Engineer: The surface this nanobody covers is a patch of strand, loop and helix on a DUF1330 domain-containing protein from Pseudomonadota.

The target sequence is: MSGYFIVRCEYFDEEEYRAYAKLAADAVKTFNGNFLVTGKGAQNQQESGCLPKTVVVKFNSYQDALSCYQSDLYKKALNFIEKSSDRDFVIVEGLD

The starting binder is: EVQLVESGGGLVQAGESLRLSCAASGSTFGIELMGWYRQPPGKQREGVAAITSGDGTSYAESVKGRFAISKANAKNTVYLQMNSLRPEDTAVYYCKVRQGYVRYWGQGTQVTVSS

How do they meet?

Analyst: The structures are modeled, so every effect on binding is a prediction rather than a measurement. With each chain numbered sequentially, binder Leu33, Ala50 and Ser58 gather around target Phe12, while CDR3 lies against the target strand bearing Asp86 and Asp88. Each step makes replacements in the parent sequence, meaning the best design so far.

Engineer: What does E32H/Y101W do?

Analyst: Predicted binding is greatly improved, and this becomes the parent sequence. In CDR1, Glu32 sits near the like charge of target Glu82, whereas His32 hydrogen-bonds to that residue's backbone and rests against target Lys83. In CDR3, Tyr101 only grazes target Tyr69, but Trp101 lies across target Leu78, Ile81 and Glu82. Relief of repulsion and better hydrophobic burial may both contribute, though this step cannot separate them.

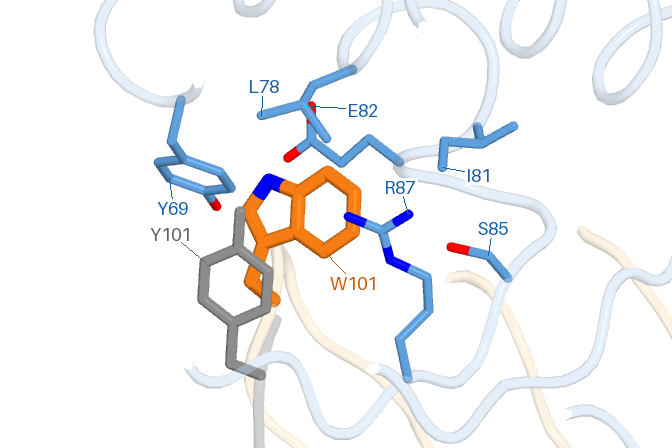
Y101W is shown with the old side chain gray, the new one orange and target residues blue, including Tyr69, Leu78, Ile81 and Glu82. Here and below, any dashes link polar atoms that lie close in one sampled model; the text follows the consensus of the predictions, so the two can differ.

Engineer: What about G54K, in CDR2?

Analyst: It is predicted to be beneficial and is carried forward. Gly54 has no lasting contact, while Lys54 forms a salt bridge with Glu16 on a target helix. Binder Thr52 also gains contact with target Phe12. The long, positive side chain probably helps by reaching an acid that glycine cannot.

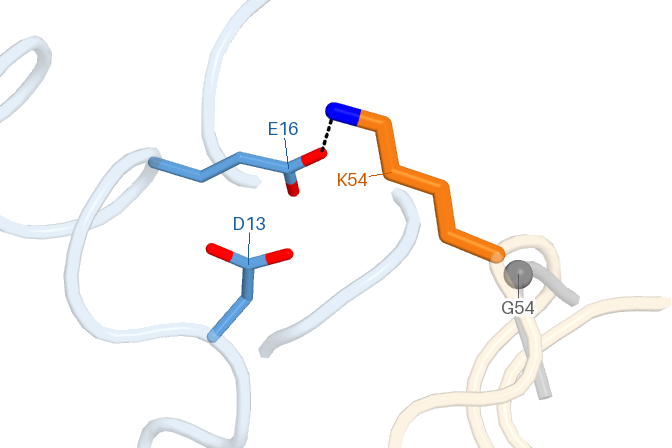
G54K is shown with target Asp13 and Glu16.

Engineer: How does H32Y/T52I fare?

Analyst: It underperforms in silico, so the parent sequence stays. Tyr32 keeps histidine's contact with target Lys83 and also leans on Glu82. In CDR2, Ile52 touches target Phe12, as threonine does, and adds Ser84. Binder Leu33, however, loses target Ser85. The added packing does not explain the decline, and neither replacement can be blamed alone.

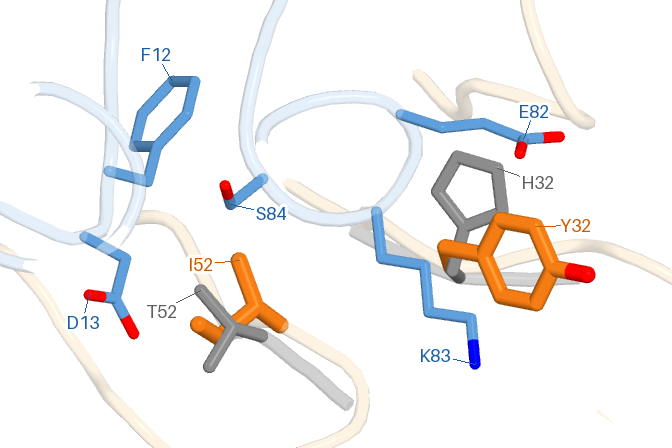
H32Y/T52I is shown with target Phe12, Glu82, Lys83 and Ser84.

Engineer: And W101S/R103G, both in CDR3?

Analyst: Predicted binding is sharply reduced, and the pair is dropped. Ser101 gives up tryptophan's hold on target Leu78, Ile81 and Glu82, and Gly103 loses arginine's salt bridges to target Asp86 and Asp88. Neither small residue finds a steady partner, so the loop probably suffers from losing nonpolar packing and charge pairing together.

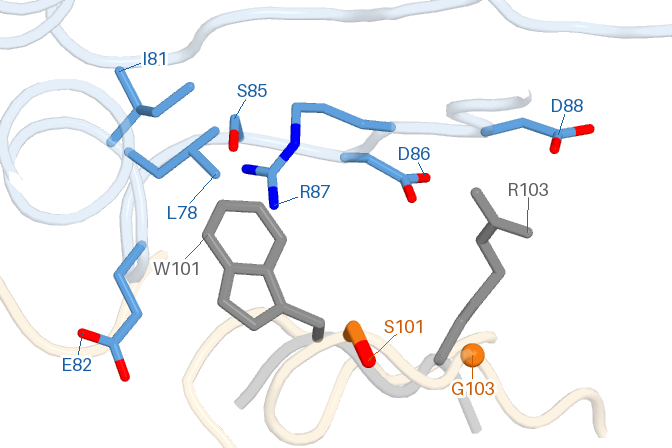
W101S/R103G is shown with target Leu78, Ile81, Glu82, Asp86 and Asp88.

Engineer: What happens with A50L/S53G in CDR2?

Analyst: The pair is predicted to be strongly deleterious and is not kept. Leu50 meets target Phe12, as Ala50 does, while Gly53 loses serine's faint touch on target Lys83. Binder Leu33 also parts from target Ser85. These modest shifts hardly account for so large an effect. Leucine might crowd the site, or glycine might loosen the loop.

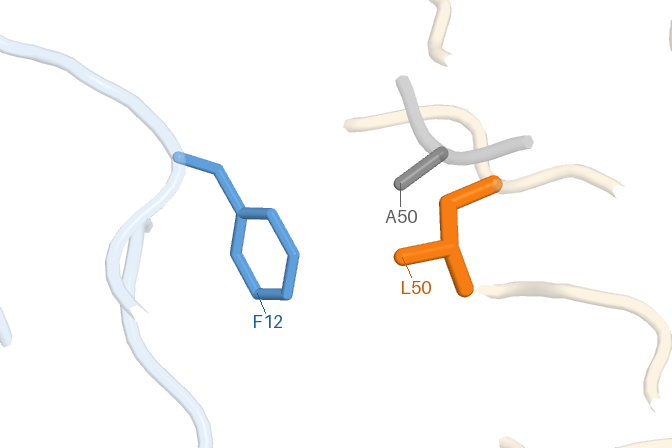
A50L is shown with target Phe12.

Engineer: How about R98Y/R103K?

Analyst: It underperforms by a wide margin in silico, so both CDR3 arginines stay. Tyr98 trades arginine's salt bridge with target Asp86 for hydrogen bonds to that residue and the backbone of target Arg87. Lys103 still pairs with target Asp86 but no longer with Asp88. This acidic strand may prefer arginine's broad, charged guanidinium group, though the cost cannot be divided between the replacements.

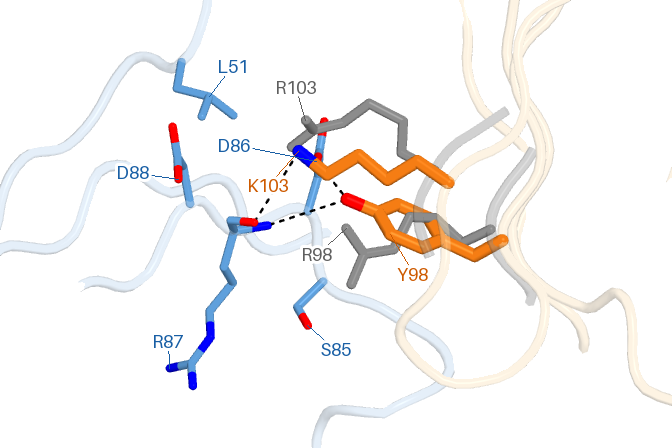
R98Y/R103K is shown with target Asp86, Arg87 and Asp88.

Engineer: What comes of G100A/W101Y?

Analyst: Predicted binding is reduced, and the parent sequence stands. CDR3 position 100 just brushes target Glu82 as either glycine or alanine. Tyr101 stays against target Glu82 but lacks tryptophan's contact with Leu78 and Ile81. The smaller ring is a plausible cause, although alanine could also affect the loop's shape.

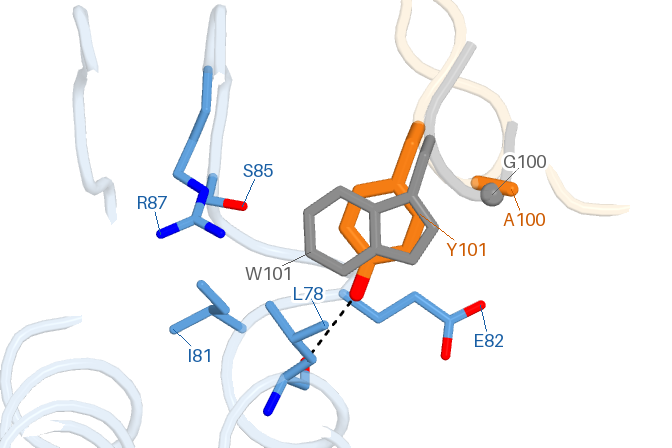
G100A/W101Y is shown with target Leu78, Ile81 and Glu82.

Engineer: And L33M/K96E?

Analyst: This step is predicted to be highly deleterious and is discarded. In the parent sequence, Leu33 of CDR1 nestles among target Phe12, Ser84 and Ser85, and Lys96 of CDR3 pairs with target Asp86. The variant cannot be placed reliably on the target, so its contacts are unknown. Glutamate facing an aspartate would be expected to repel it, but methionine may contribute too.

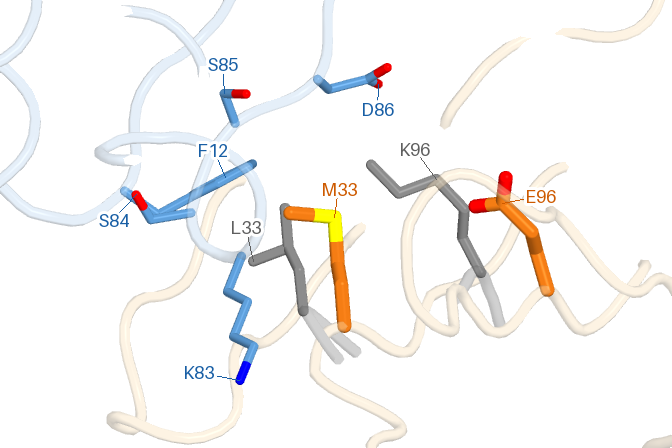
L33M/K96E is shown with target Phe12, Ser84, Ser85 and Asp86.

Engineer: What does H32N/L33F do to CDR1?

Analyst: Predicted binding is much reduced, so neither replacement is adopted. Asn32 keeps histidine's contact with target Lys83 and hydrogen-bonds to its backbone. Phe33 loses leucine's seat among target Phe12, Ser84 and Ser85, and binder Met34 meets Phe12 and Ser85 instead. That suggests the rigid ring fits poorly and the loop rearranges, though asparagine's share is unknown.

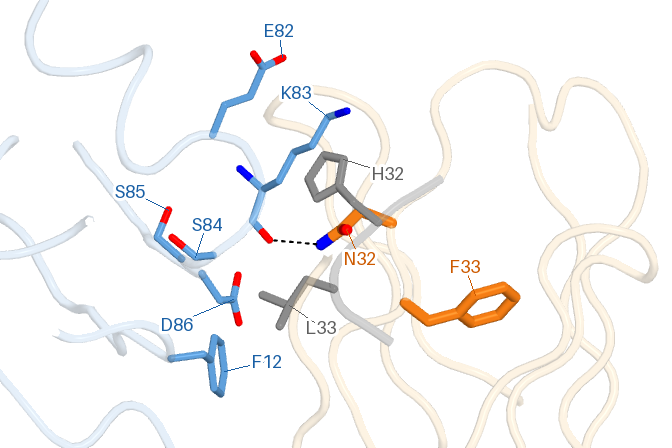
H32N/L33F is shown with target Phe12, Lys83, Ser84 and Ser85.

Engineer: What about W101S by itself?

Analyst: It underperforms in silico, and Trp101 stays. Serine makes no stable contact where the indole ring covers target Leu78, Ile81 and Glu82, and binder Leu33 loses target Ser85. This isolates a contribution from tryptophan, probably through burial of nonpolar surface. The steeper fall with W101S/R103G suggests that binder Arg103 matters as well.

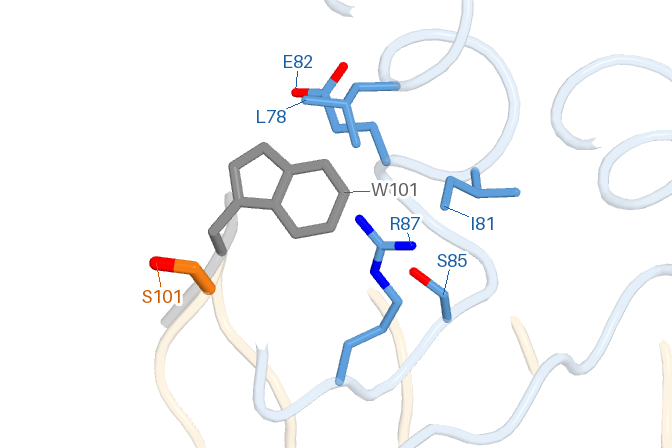
W101S is shown with target Leu78, Ile81 and Glu82.

Engineer: How does T57A/K96R fare?

Analyst: It outperforms the parent sequence in silico and takes its place. CDR2 position 57 has no steady contact with the target as threonine or alanine. Arg96 forms a salt bridge with target Asp86, just as Lys96 does, so the contacts do not explain the gain. Arginine may offer better pairing geometry, but this step alone cannot assign the credit.

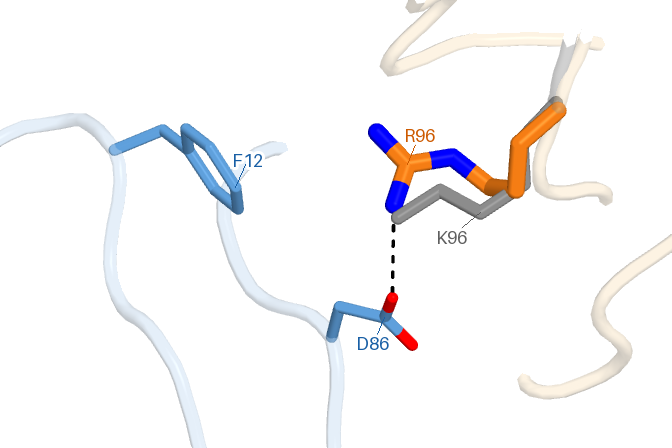
K96R is shown with target Phe12 and Asp86.

Engineer: What follows from K54D/W101H?

Analyst: A large reduction in predicted binding follows, and the pair is set aside. Asp54 puts a negative charge beside target Glu16, where lysine offers a salt bridge. His101 fails to hold target Leu78, Ile81 and Glu82. Binder Leu33 also loses target Ser84 and Ser85, and binder Thr52 loses target Phe12. Repulsion and a smaller ring may together unsettle the wider interface.

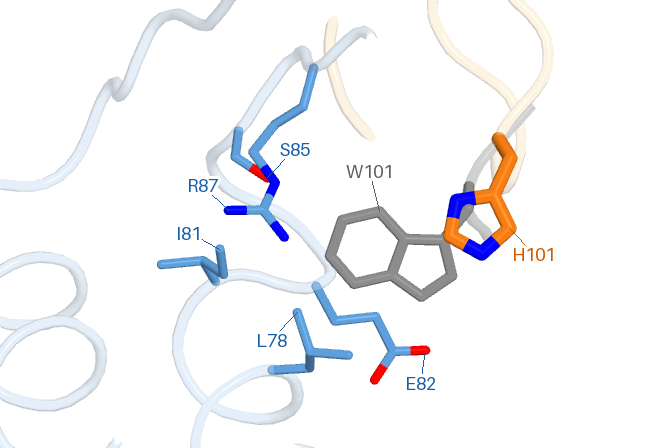
W101H is shown with target Leu78, Ile81 and Glu82.

Engineer: And R98S/R103L?

Analyst: It is predicted to be severely deleterious, leaving the parent sequence in place. There, Arg98 hydrogen-bonds to the backbone of target Ser85 and lies against Asp86, while Arg103 bridges target Asp86 and Asp88. No trustworthy bound arrangement emerges for the variant. Neither serine nor leucine is charged, so the loop presumably loses much of its attraction to the acidic strand.

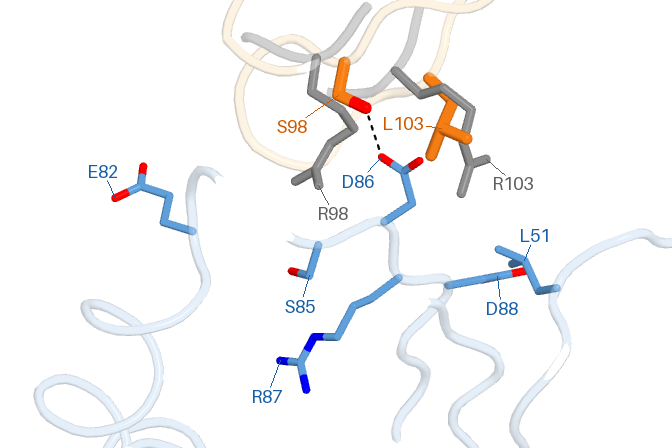
R98S/R103L is shown with target Ser85, Asp86 and Asp88.

Engineer: What is the effect of H32Q?

Analyst: Predicted binding is reduced, so His32 is retained. Glutamine makes the same hydrogen bond to the backbone of target Glu82 and the same contact with Lys83, leaving the difference unexplained. Perhaps the more flexible side chain costs more to hold in place.

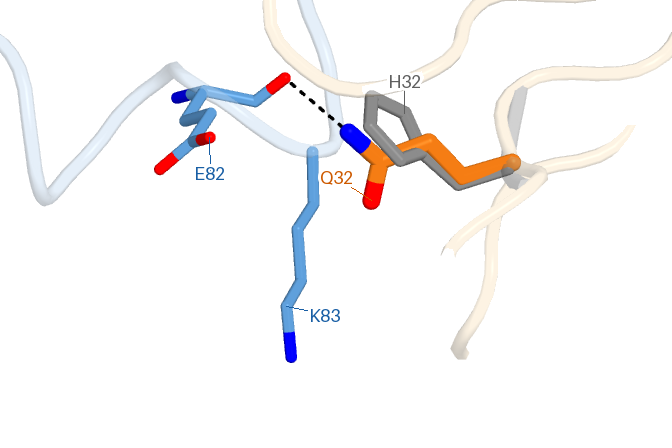
H32Q is shown with target Glu82 and Lys83.

Engineer: How about K54Y?

Analyst: Tyrosine underperforms lysine in silico and is not kept. Tyr54 lies against target Asp13 and Glu16 and hydrogen-bonds to both, but the salt bridge to Glu16 is gone, and binder Thr52 loses target Phe12. Alongside the glycine and aspartate variants, this suggests that positive charge is worth more here than extra neutral contact.

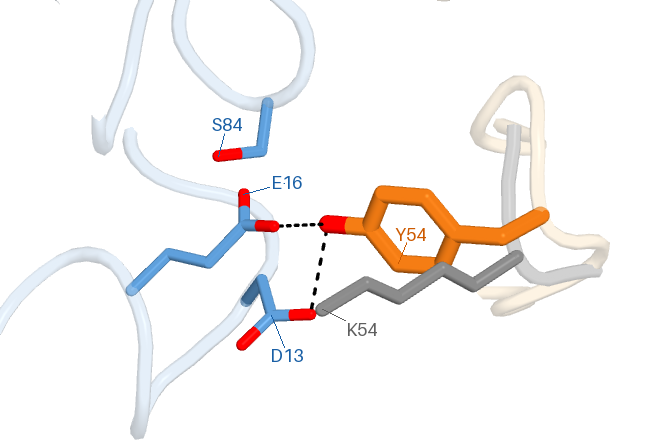
K54Y is shown with target Asp13, Glu16 and Ser84.

Engineer: What happens with R96K, leaving binder Ala57 in place?

Analyst: The reversal is predicted to be deleterious, so Arg96 stays. Either side chain pairs with target Asp86, but with lysine, binder Leu33 loses target Ser84. This isolates an advantage for arginine, which may support the neighboring packing as well as supplying charge. Whether T57A adds anything remains open.

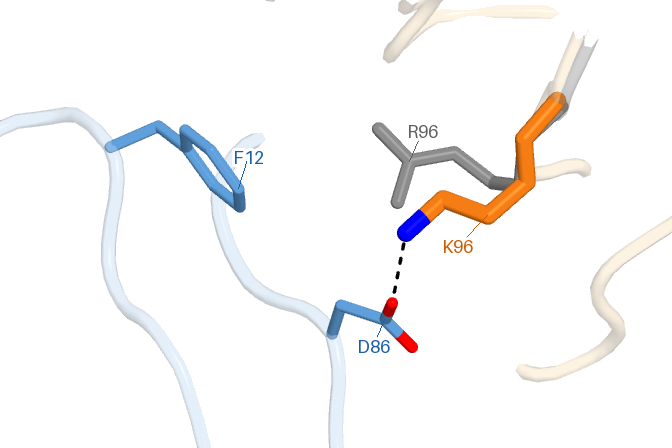
R96K is shown with target Phe12 and Asp86.

Engineer: And W101S, now that the parent sequence carries Ala57 and Arg96?

Analyst: Predicted binding is again reduced, and serine is rejected. Tryptophan's contacts with target Leu78, Ile81 and Glu82 disappear. Trp105 in the binder's framework gains contact with target Cys50, which apparently does not make up for uncovering that patch.

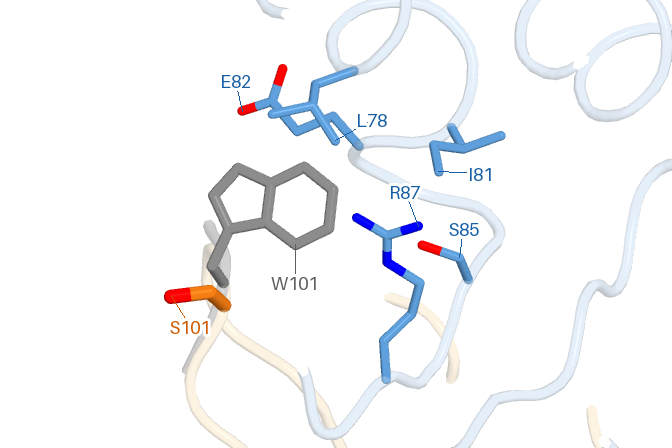
W101S is shown with target Leu78, Ile81, Glu82, Ser85 and Arg87.

Engineer: What does W101Y do alone?

Analyst: It underperforms in silico, so tryptophan remains. Tyr101 hydrogen-bonds to the backbone of target Leu78 and touches Glu82, but no longer packs against Leu78 and Ile81. As with serine and histidine, the likely shortfall is coverage of these nonpolar helix residues.

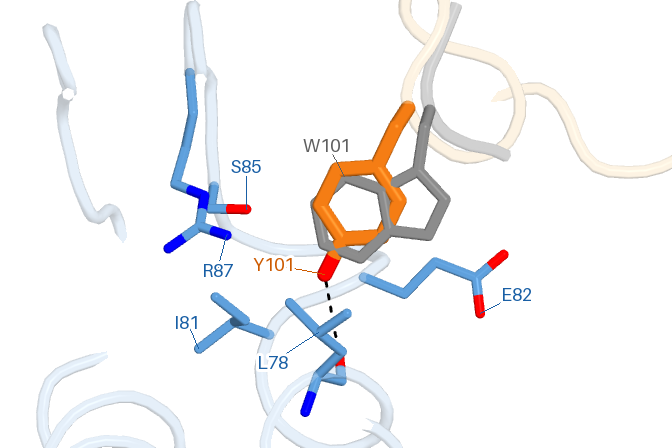
W101Y is shown with target Leu78, Ile81 and Glu82.

Engineer: How does R98H/W101D fare?

Analyst: Predicted binding is greatly reduced, and the parent sequence holds. The variant's position on the target is too uncertain to describe contacts. It removes Arg98 from target Ser85 and Asp86, and Trp101 from target Leu78, Ile81 and Glu82. Histidine is shorter than arginine and mostly neutral, while aspartate would bring negative charge to a nonpolar patch beside a glutamate, so either could hurt.

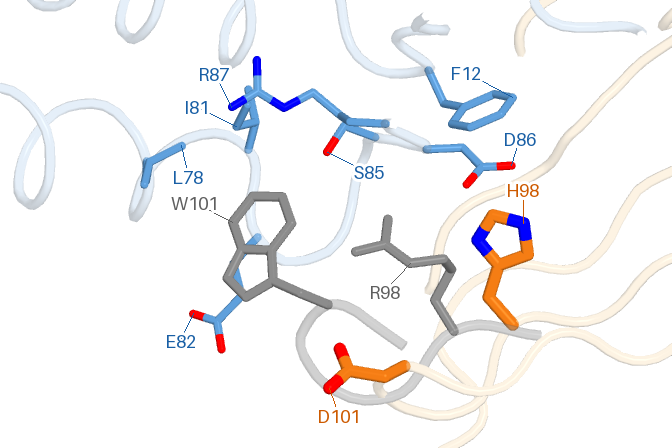
R98H/W101D is shown with target Leu78, Ile81, Glu82, Ser85 and Asp86.

Engineer: Which design comes out best overall?

Analyst: The one carrying E32H/G54K/T57A/K96R/Y101W, which far outperforms the start in silico and has a confidently modeled interface.

Its sequence is: EVQLVESGGGLVQAGESLRLSCAASGSTFGIHLMGWYRQPPGKQREGVAAITSKDGASYAESVKGRFAISKANAKNTVYLQMNSLRPEDTAVYYCRVRQGWVRYWGQGTQVTVSS

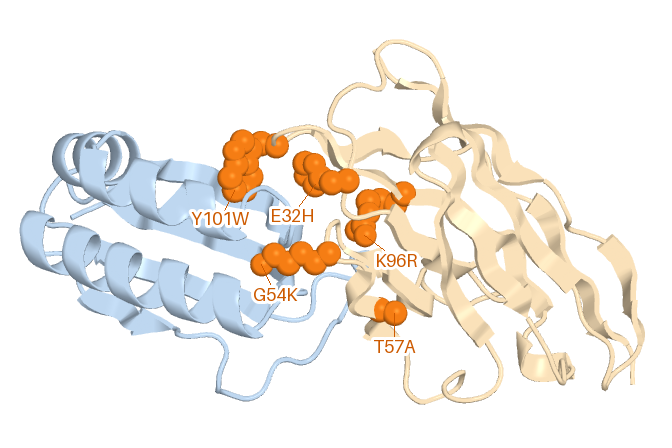
The final complex is shown with the target pale blue, the binder pale orange and the side chains that differ from the start as orange spheres.

Engineer: So what does this target want from a binder?

Analyst: The predictions favor positive side chains facing its acids. Binder Arg96, Arg98 and Arg103 line the target strand from Ser85 to Asp88, and binder Lys54 reaches target Glu16. Arginine is preferred to lysine at binder position 96, while the evidence for 98 and 103 comes from paired replacements.

They also favor closely fitted packing: a broad aromatic Trp101 over target Leu78, Ile81 and Glu82, an aliphatic Leu33 among target Phe12, Ser84 and Ser85, and compact Ala50 and Thr52 beside that same phenylalanine. Binder His32 supplies a hydrogen-bonding ring next to target Glu82 and Lys83.

In the binder, they argue against smaller residues at 101 and, with the caution due to paired replacements, against acids at 32, 54, 96 or 101, extra bulk at 33, 50 or 52, and loss of the CDR3 arginines. An added hydrogen bond is not expected to repay a lost salt bridge or an uncovered hydrophobic patch at this site.